# Nanobody substitutions at a loop and helix surface of a DUF3343 protein

The site posed a mixed chemical problem: a binder had to accommodate a loop with exposed backbone groups, several nonpolar side chains and a helix rich in glutamate, all close together. The target was the DUF3343 domain-containing protein of Coprothermobacter proteolyticus, and the binder was a 120-residue nanobody. All structures and binding outcomes described here were computed, not measured.

Target sequence: MEQHSTSGYYLITFPSVHHAMAFEDKARNGPLVFQLIPVPREISSSCGVAAKVQHITKEELLQLLREYNLSFSGVYFYADDGFSKPQRVL

Starting nanobody: QVQLQESGGGLVQAGGSLRLSCAASGSISNIISEGWYRQAPGKQRELVAHSSGRGYTLYADSVKGRFTISRDNAKNTVYLQMNSLKPEDTAVYYCNAVARRSPYGGYRYWGQGTQVTVSS

This is the structural model for those sequences.
């Protein structure tokens, strides 16, 4: 059964590279499909690395972030409509 | 492609036990983790338990101490042992697998679901 998917992806930002590396280490073999990318210019962040997370609903992502007990600075949604402004969702 | 087939659902009285199975077939060599989710009527799907190829397990707080995820690698099958079942555990349970397509990309696969009904 295919889940209802949101047209877009999520971006997780971090307070430091250390936090981004800790996220990658914990999440590498977990339920998230993600990759580390440079933080996009339109997002202000103290760390230049972010995690792009795909194929997930907002609710599932938030549950997993809580269950992994991960530190992060923000979560943004990027719609697949091209140039829509990212929306901060956490 | 990966196919996931759940089994073991059914009707059970509160306090009882069930064991769910999820057999994986197809292009399974790229699967890096498996897990169980559930969805009750009118609620959003939620993680129940997750297991990775490195032996990490994760449980939702609502099931810790009652549910155990395990895997038989020879049979490519993941199990969810559910003990001390409560009416609140009533839901359709879905098997999920994550397959790596590239170092950081991949796919998530879902089974068809199996109904678990816990009566009081």
């Amino acid at each position: 059964m295919e889940q209802h998917s949101t047209s877009g992806y999520y971006l997780i930002t971090f307070p430091s590279v250390h936090h981004a590396m800790a996220f990658e280490d914990k999440a590498r073999n977990g339920p998230l499909v993600f990759q580390l990318i440079p933080v996009p210019r339109e997002i202000s962040s103290s760390c230049g690395v972010a995690a792009k997370v795909q194929h997930i609903t907002k609710e599932e992502l938030l549950q997993l972030l809580r269950e992994y007990n991960l530190s992060f600075s923000g979560v943004y949604f990027y719609a697949d409509d091209g140039f829509s402004k990212p929306q901060r969702v956490l | 492609q990966v196919q996931l087939q759940e089994s073991g659902g059914g009707l059970v009285q509160a306090g009882g036990s069930l064991r769910l199975s999820c057999a994986a077939s197809g292009s399974i060599s790229n699967i890096i983790s498996e897990g169980w989710y559930r969805q009750a009527p009118g609620k959003q799907r939620e993680l129940v338990a997750h297991s990775s190829g490195r032996g990490y397990t994760l449980y939702a707080d609502s099931v810790k101490g009652r549910f155990t995820i395990s895997r038989d690698n020879a049979k490519n099958t993941v199990y969810l042992q559910m003990n001390s079942l409560k009416p609140e555990d009533t839901a359709v349970y879905y098997c999920n697998a994550v397959a790596r397509r590239s170092p950081y990309g991949g796919y998530r696969y879902w089974g068809q679901g199996t109904q678990v009904t816990v009566s009081s």

Numbering runs sequentially along each chain, without an antibody scheme, and residues belong to the nanobody unless assigned to the target. At each step, a script made substitutions in the template, the best design up to that point.

## The target loop and its flanks

Step 1 combined Ser52Asp and Tyr56Arg in CDR2 with Tyr104Ser and Arg108Lys in CDR3. Ser52 lay against target Asn29 and Tyr104 against target Gln35, while Tyr56 had no lasting partner. Arg108 hydrogen-bonded to the target backbone at Pro31 and His55, rested on target Val33 and His55, and formed a salt bridge with target Glu60. Predicted affinity was higher, and all four substitutions entered the template.

Arg56 now hydrogen-bonded to the backbone of target Asp25 and Lys26. Asp52 kept its predecessor's contact, Ser104 only grazed target Gln35, and Lys108 retained everything but the salt bridge. The long reach and donor groups of Arg56 plausibly helped, although its effect was not isolated.

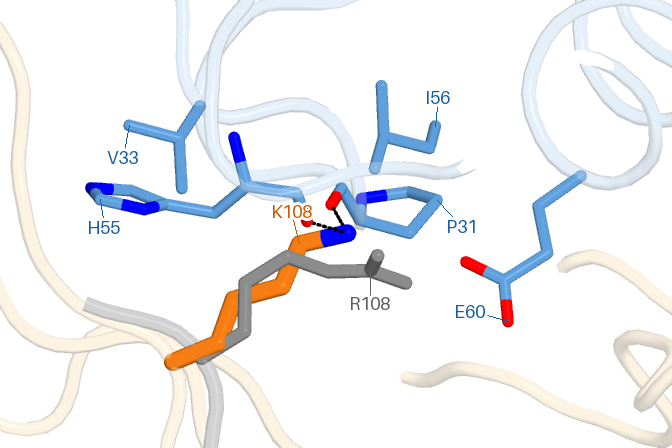
Arg108Lys beside target Pro31, Val33, His55 and Glu60, with the old side chain in gray, the new one in orange and target residues in blue. Throughout, dashed lines are the polar contacts of just the one model drawn; a bond that most other predictions lack is treated as absent in the text.

Step 2 introduced Ile32Phe in CDR1, Arg54Lys in CDR2, and Val98Trp and Gly105Phe in CDR3. Ile32 and Arg54 skimmed target Asn29, Val98 sat against target Pro31, and Gly105 brushed target Val33 to Gln35. The variant had far lower predicted affinity and could not be placed reliably on the target. Three new aromatic side chains may have been too bulky to fit around the loop.

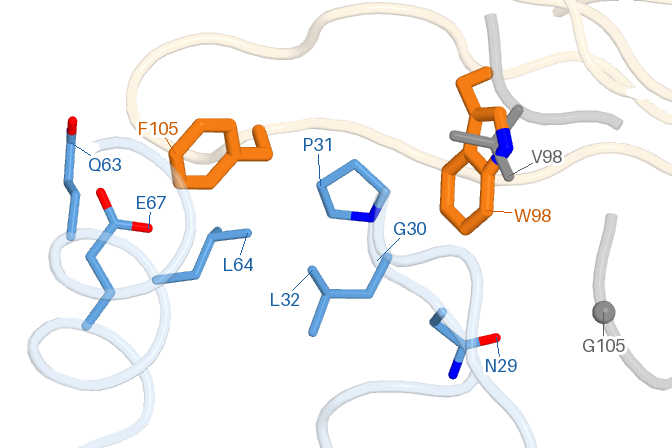
Val98Trp and Gly105Phe, shown with target Asn29 to Leu32, Gln63, Leu64 and Glu67.

In step 3, Ile32Val and Gly105Glu changed two of the same lightly engaged residues, near target Asn29 and target Val33 to Gln35 respectively. Predicted affinity came out higher, and both were carried forward. Val32 settled against target Asn29, Glu105 made no persistent contact, and Arg56 gained a salt bridge with target Asp25. The smaller valine may have let the loop seat more closely, though the glutamate could also have contributed.

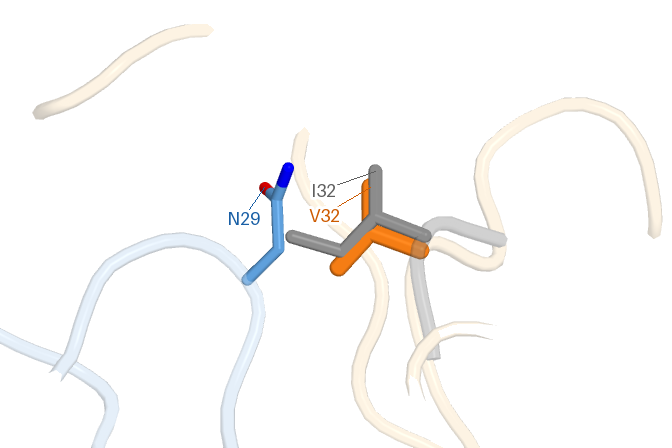
Ile32Val next to target Asn29.

Step 4 made Ser104Gly and Gly106Asn in CDR3, where Ser104 grazed target Gln35 and Gly106 grazed target Val33 and His55. The pair lowered predicted affinity. Asn106 leaned on target Val33, and Lys108 and framework Tyr37 engaged target Glu60. However, Ser33 lost its hydrogen bond to the backbone of target Gly30, and Val98 came away from target Pro31. Moving the flexible glycine may have reshaped CDR3 at the expense of these loop contacts.

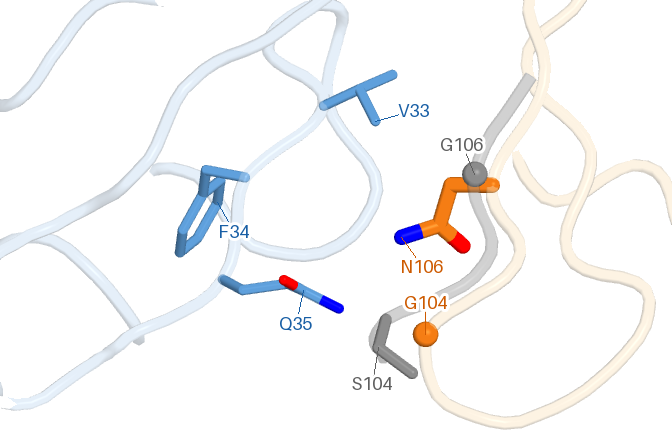
Gly106Asn and Ser104Gly near target Val33, Phe34 and Gln35.

## CDR2 at the helices, CDR1 and CDR3 at the loop

Step 5 paired Leu58Ile in CDR2 with Tyr107Val in CDR3. Leu58 rested on target Glu67 and Tyr68, and Tyr107 just reached target Val33. Predicted affinity was lower than the template's. Ile58 kept the same partners, Val107 fell out of contact, and Arg56 lost its salt bridge, although Tyr37 and Lys108 picked up target Glu60. Either the altered branching at position 58 or the missing ring at 107 could have been responsible.

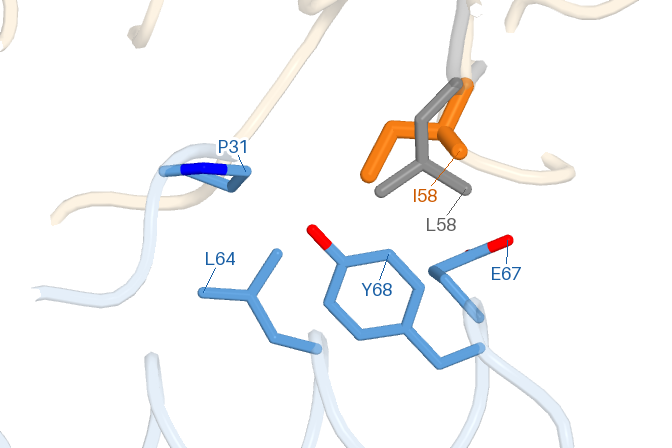
Leu58Ile among target Pro31, Leu64, Glu67 and Tyr68.

Arg56Leu and the CDR3 substitution Pro103Ala made up step 6. Arg56 held the backbone of target Asp25 and Lys26 as well as the aspartate's carboxylate, while Pro103 skimmed target Phe34 and Gln35. Far lower predicted affinity resulted. Leu56 lay against target Tyr68 instead, Ala103 stayed marginal, and Lys108 lost its bond to target Pro31. A leucine side chain offers neither charge nor hydrogen bonds, which likely accounted for part of the drop.

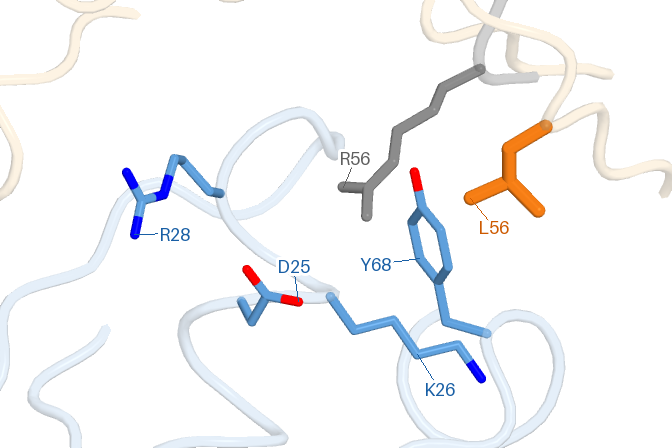
Arg56Leu with target Asp25, Lys26, Arg28 and Tyr68.

Step 7 brought together Ser33Asn in CDR1, Arg54Glu, Pro103Arg and Lys108Arg. Ser33 hydrogen-bonded to the target backbone at Asn29 and Gly30, as Lys108 did at target Pro31 and His55. Arg54 had no regular partner, and Pro103 was peripheral. Predicted affinity was much lower.

Asn33 and Arg108 preserved those backbone bonds, and Arg108 paired with target Glu60 as framework Arg45 released it. Glu54 remained free, and Arg103 bridged to target Glu24 but approached the similarly charged target Arg28. Val32 lost its hold on target Asn29, and Arg56 its backbone bond to target Asp25. The new ion pairs apparently did not offset these disturbances.

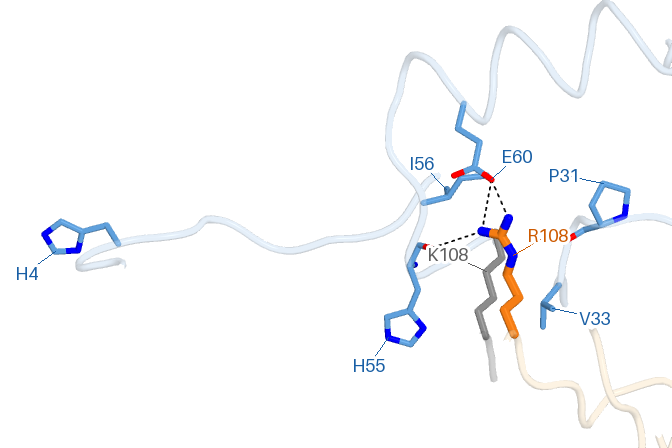
Lys108Arg beside target Pro31, Val33, His55 and Glu60.

Step 8 tested His50Met in CDR2 with Pro103Thr. His50 lay over target Gly30 and Pro31, and Pro103 lightly met target Phe34 and Gln35. This design was far lower in predicted affinity. The nanobody shifted on the target, Met50 retained only the proline contact, and Thr103 stayed at the margin. Ser33 lost its bonds to the loop, and Arg45 its salt bridge. The compact, polar histidine ring may position the loop in a way that flexible methionine cannot.

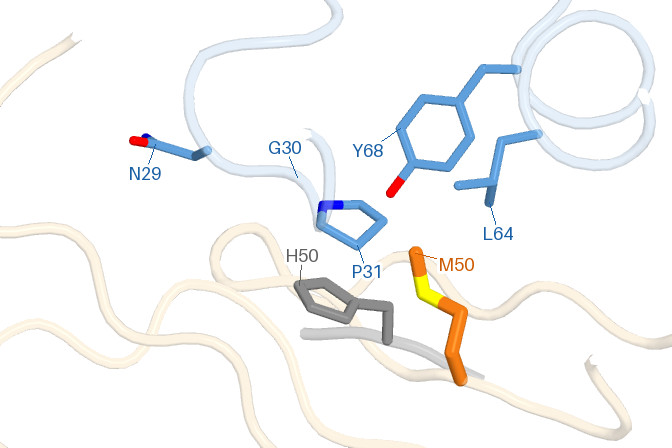
His50Met near target Asn29, Gly30, Pro31, Leu64 and Tyr68.

Step 9 applied just Ser33Asn and Lys108Arg, replacing the side chains bonded to the target backbone at Asn29 and Gly30 and at Pro31 and His55. Predicted affinity was again far lower, so the other substitutions of step 7 were not needed for a large loss. Asn33 kept its bonds, while Arg108 exchanged the bond to target Pro31 for a salt bridge with target Glu60. Val32 parted from target Asn29, and Arg56 from target Asp25. One or both longer side chains may have displaced the loop.

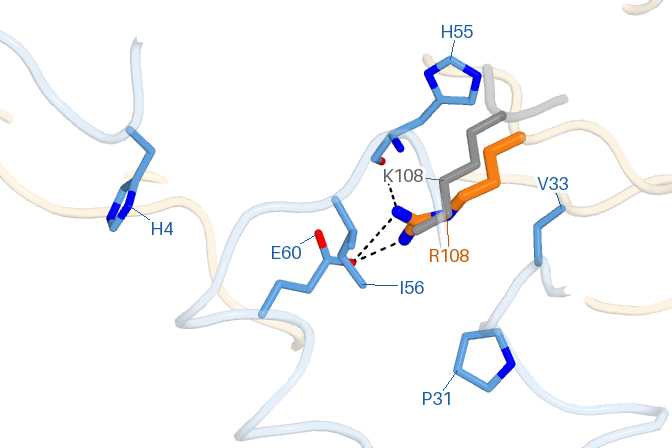
Lys108Arg with target His4, Pro31, Val33, His55, Ile56 and Glu60.

In step 10, Arg56Gly was joined by Tyr59Phe, also in CDR2. Arg56 bonded to target Asp25 and Lys26, whereas Tyr59 only brushed target Glu67. The outcome was lower predicted affinity. Gly56 made no lasting contact, Phe59 remained marginal, and Val32 left target Asn29. Loss of the arginine's bonds was the simplest explanation.

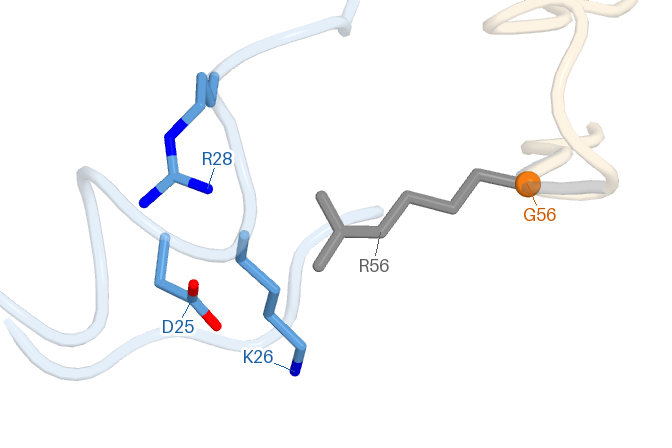
Arg56Gly opposite target Asp25, Lys26 and Arg28.

Step 11 introduced Leu58Asp and Tyr107Arg. The leucine had lain against target Glu67 and Tyr68, and the tyrosine had grazed target Val33. Predicted affinity was far lower, and no dependable binding arrangement emerged. A carboxylate beside target Glu67 would be expected to replace nonpolar contact with repulsion, though Arg107 may have shared the cost.

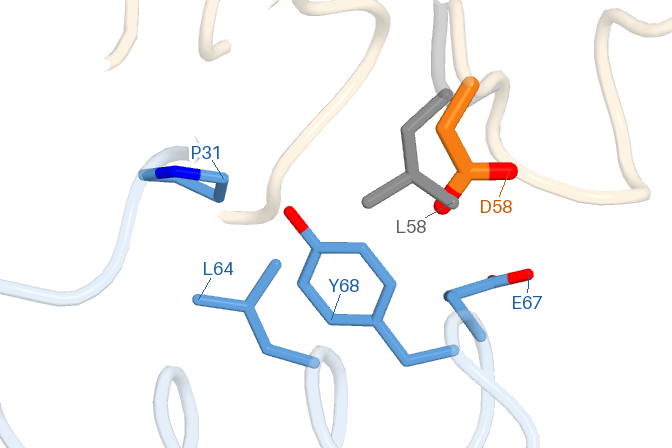
Leu58Asp, with the variant superimposed on the template's pose, near target Pro31, Leu64, Glu67 and Tyr68.

Step 12 comprised Val32Ile, Tyr59Glu, Val98Thr and Tyr107Val. Val32 sat against target Asn29 and Val98 against target Pro31, while the two tyrosines skimmed target Glu67 and Val33. Together these gave lower predicted affinity. All four new residues made only glancing contacts, Arg56 released target Asp25, and Lys108 lost its bond to target His55. A looser fit around the loop was a plausible cause.

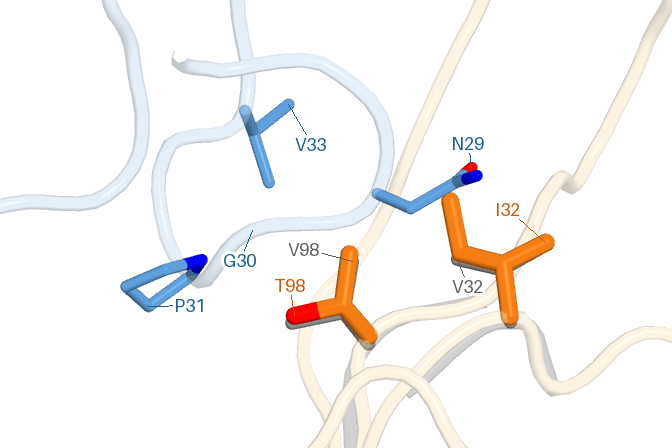
Val98Thr and Val32Ile around target Asn29, Gly30, Pro31 and Val33.

Arg56Ser and Pro103Arg followed in step 13, altering the partner of target Asp25 and Lys26 and the proline at the edge of target Phe34 and Gln35. Predicted affinity was lower. Ser56 found no stable partner, Arg103 sat near target Arg28, and Lys108 lost its bond to target Pro31. Serine was probably too short to stand in for arginine, and repulsion at position 103 may have added to the loss.

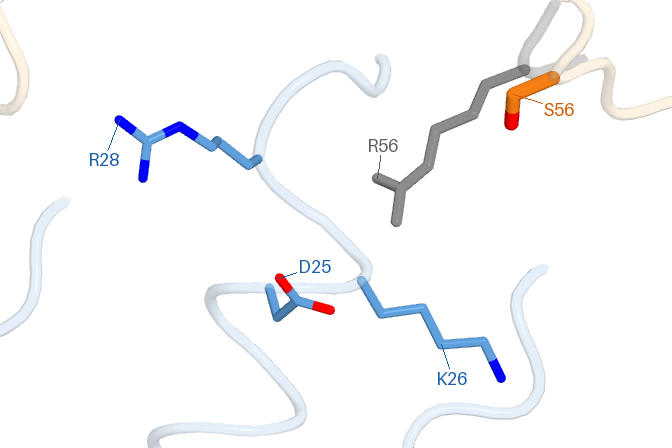
Arg56Ser facing target Asp25, Lys26 and Arg28.

Step 14 combined Leu58Lys with Lys108Asn. Leu58 contacted target Glu67 and Tyr68, and Lys108 lay along target Val33 while bonding to the backbone of target Pro31 and His55. With much lower predicted affinity, the variant had no reliable modelled placement, so its contacts could not be read. Asparagine may have lacked the necessary reach, or a charge may have been poorly tolerated at position 58.

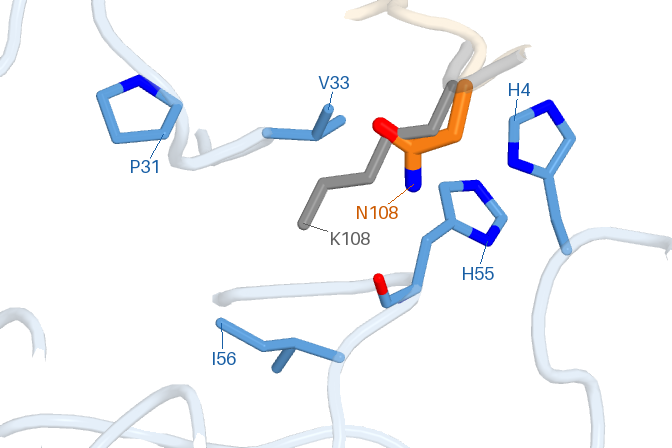
Lys108Asn, with the variant overlaid on the template's pose, beside target Pro31, Val33 and His55.

## In and around CDR2

Step 15 made Thr57Ala and Tyr59Val in CDR2. Thr57 had no consistent contact with the target, and Tyr59 only grazed target Glu67. Predicted affinity was far higher, and this variant became the template.

Ala57 and Val59 were no more engaged than the residues they replaced. Tyr37 gained a hydrogen bond and close contact with target Glu60 while Arg45 lost its salt bridge there. At target Gly30, Ser33 traded a hydrogen bond for packing and His50 lost contact. These changes did not explain the size of the gain, since the Tyr37 contacts had also appeared in several variants with lower predicted affinity. An indirect effect on the shape of CDR2 was possible.

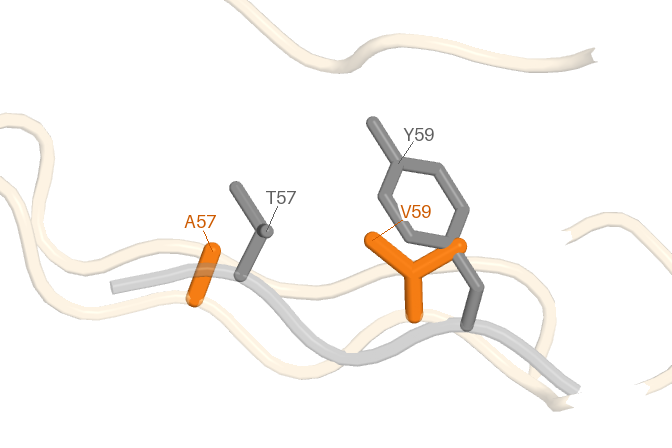
Tyr59Val and Thr57Ala, with no target residue near enough to be drawn.

Step 16 introduced His50Phe and Asp52Pro. In the template, His50 rested on target Pro31 and Asp52 lightly touched target Asn29. The substitutions left predicted affinity far lower. Phe50 covered target Gly30 and Pro31, and Pro52 met target Asn29, but the nanobody changed position. Ser33 lost its bond to target Asn29, and Arg100 in CDR3 switched from the backbone of target Phe34 to that of target Arg28. As in step 8, the shift suggested that His50 helped set the binding geometry, although proline could also have distorted CDR2.

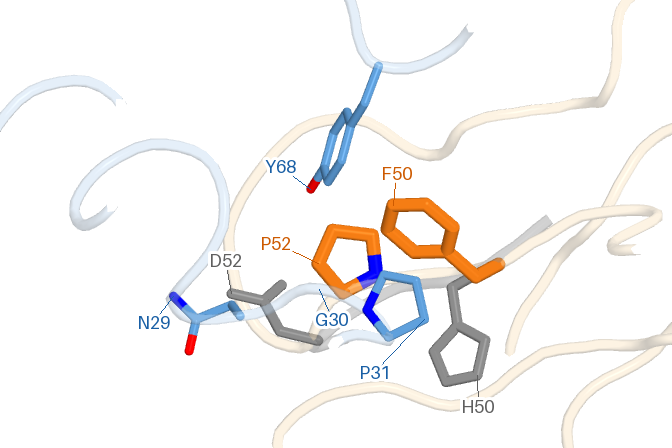
His50Phe and Asp52Pro beside target Asn29, Gly30, Pro31 and Tyr68.

Step 17 paired Arg56Ala with Tyr107Trp. Arg56 hydrogen-bonded to the backbone of target Asp25 and Lys26, and Tyr107 brushed target Val33. Predicted affinity proved lower. Ala56 was disengaged, Trp107 merely skimmed target Val33 and His55, and Val32 lost target Asn29, although Leu58 gained contact with target Pro31. The missing arginine bonds were again the likely cause.

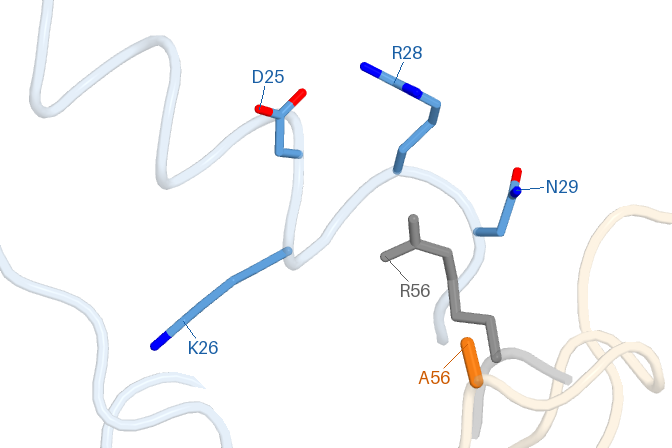
Arg56Ala near target Asp25, Lys26, Arg28 and Asn29.

## The interface as a whole

The best design was the template from step 15, with far higher predicted affinity than the starting nanobody. It carried Ile32Val, Ser52Asp, Tyr56Arg, Thr57Ala, Tyr59Val, Tyr104Ser, Gly105Glu and Arg108Lys, and its interface was modelled with confidence.

Final nanobody: QVQLQESGGGLVQAGGSLRLSCAASGSISNIVSEGWYRQAPGKQRELVAHSDGRGRALVADSVKGRFTISRDNAKNTVYLQMNSLKPEDTAVYYCNAVARRSPSEGYKYWGQGTQVTVSS

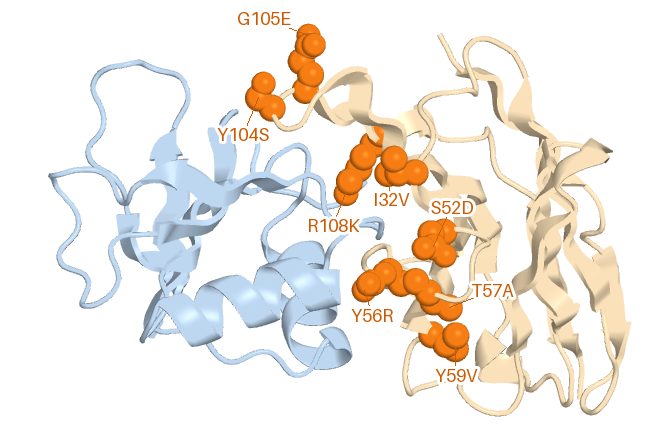
The final complex, with the target in pale blue, the nanobody in pale orange and side chains that differ from the start as orange spheres.

Because every step changed several residues, preferences at single positions remained inferences. The predictions favored hydrogen bonds to exposed target backbone from side chains of suitable length: Arg56 to target Asp25 and Lys26, the small Ser33 to target Asn29, and Lys108 to target His55. Around the loop they favored compact residues, with Val32 on target Asn29 and His50 and Val98 on target Pro31. The nonpolar Leu58 suited target Glu67 and Tyr68, flanked by the small Ala57 and Val59. Other contacts came from positions that were never varied, including Arg100 on the backbone of target Phe34 and framework Tyr37, Gln44, Leu47 and Asp61 along the acidic helix.

The predictions disfavored designs that replaced Arg56 or His50, put a charge at position 58, crowded the loop with aromatic rings, or lengthened positions 33 and 108 together. They also gave no reward for added contacts with target Glu60 when these came at the cost of the hold on the loop and on target Asp25.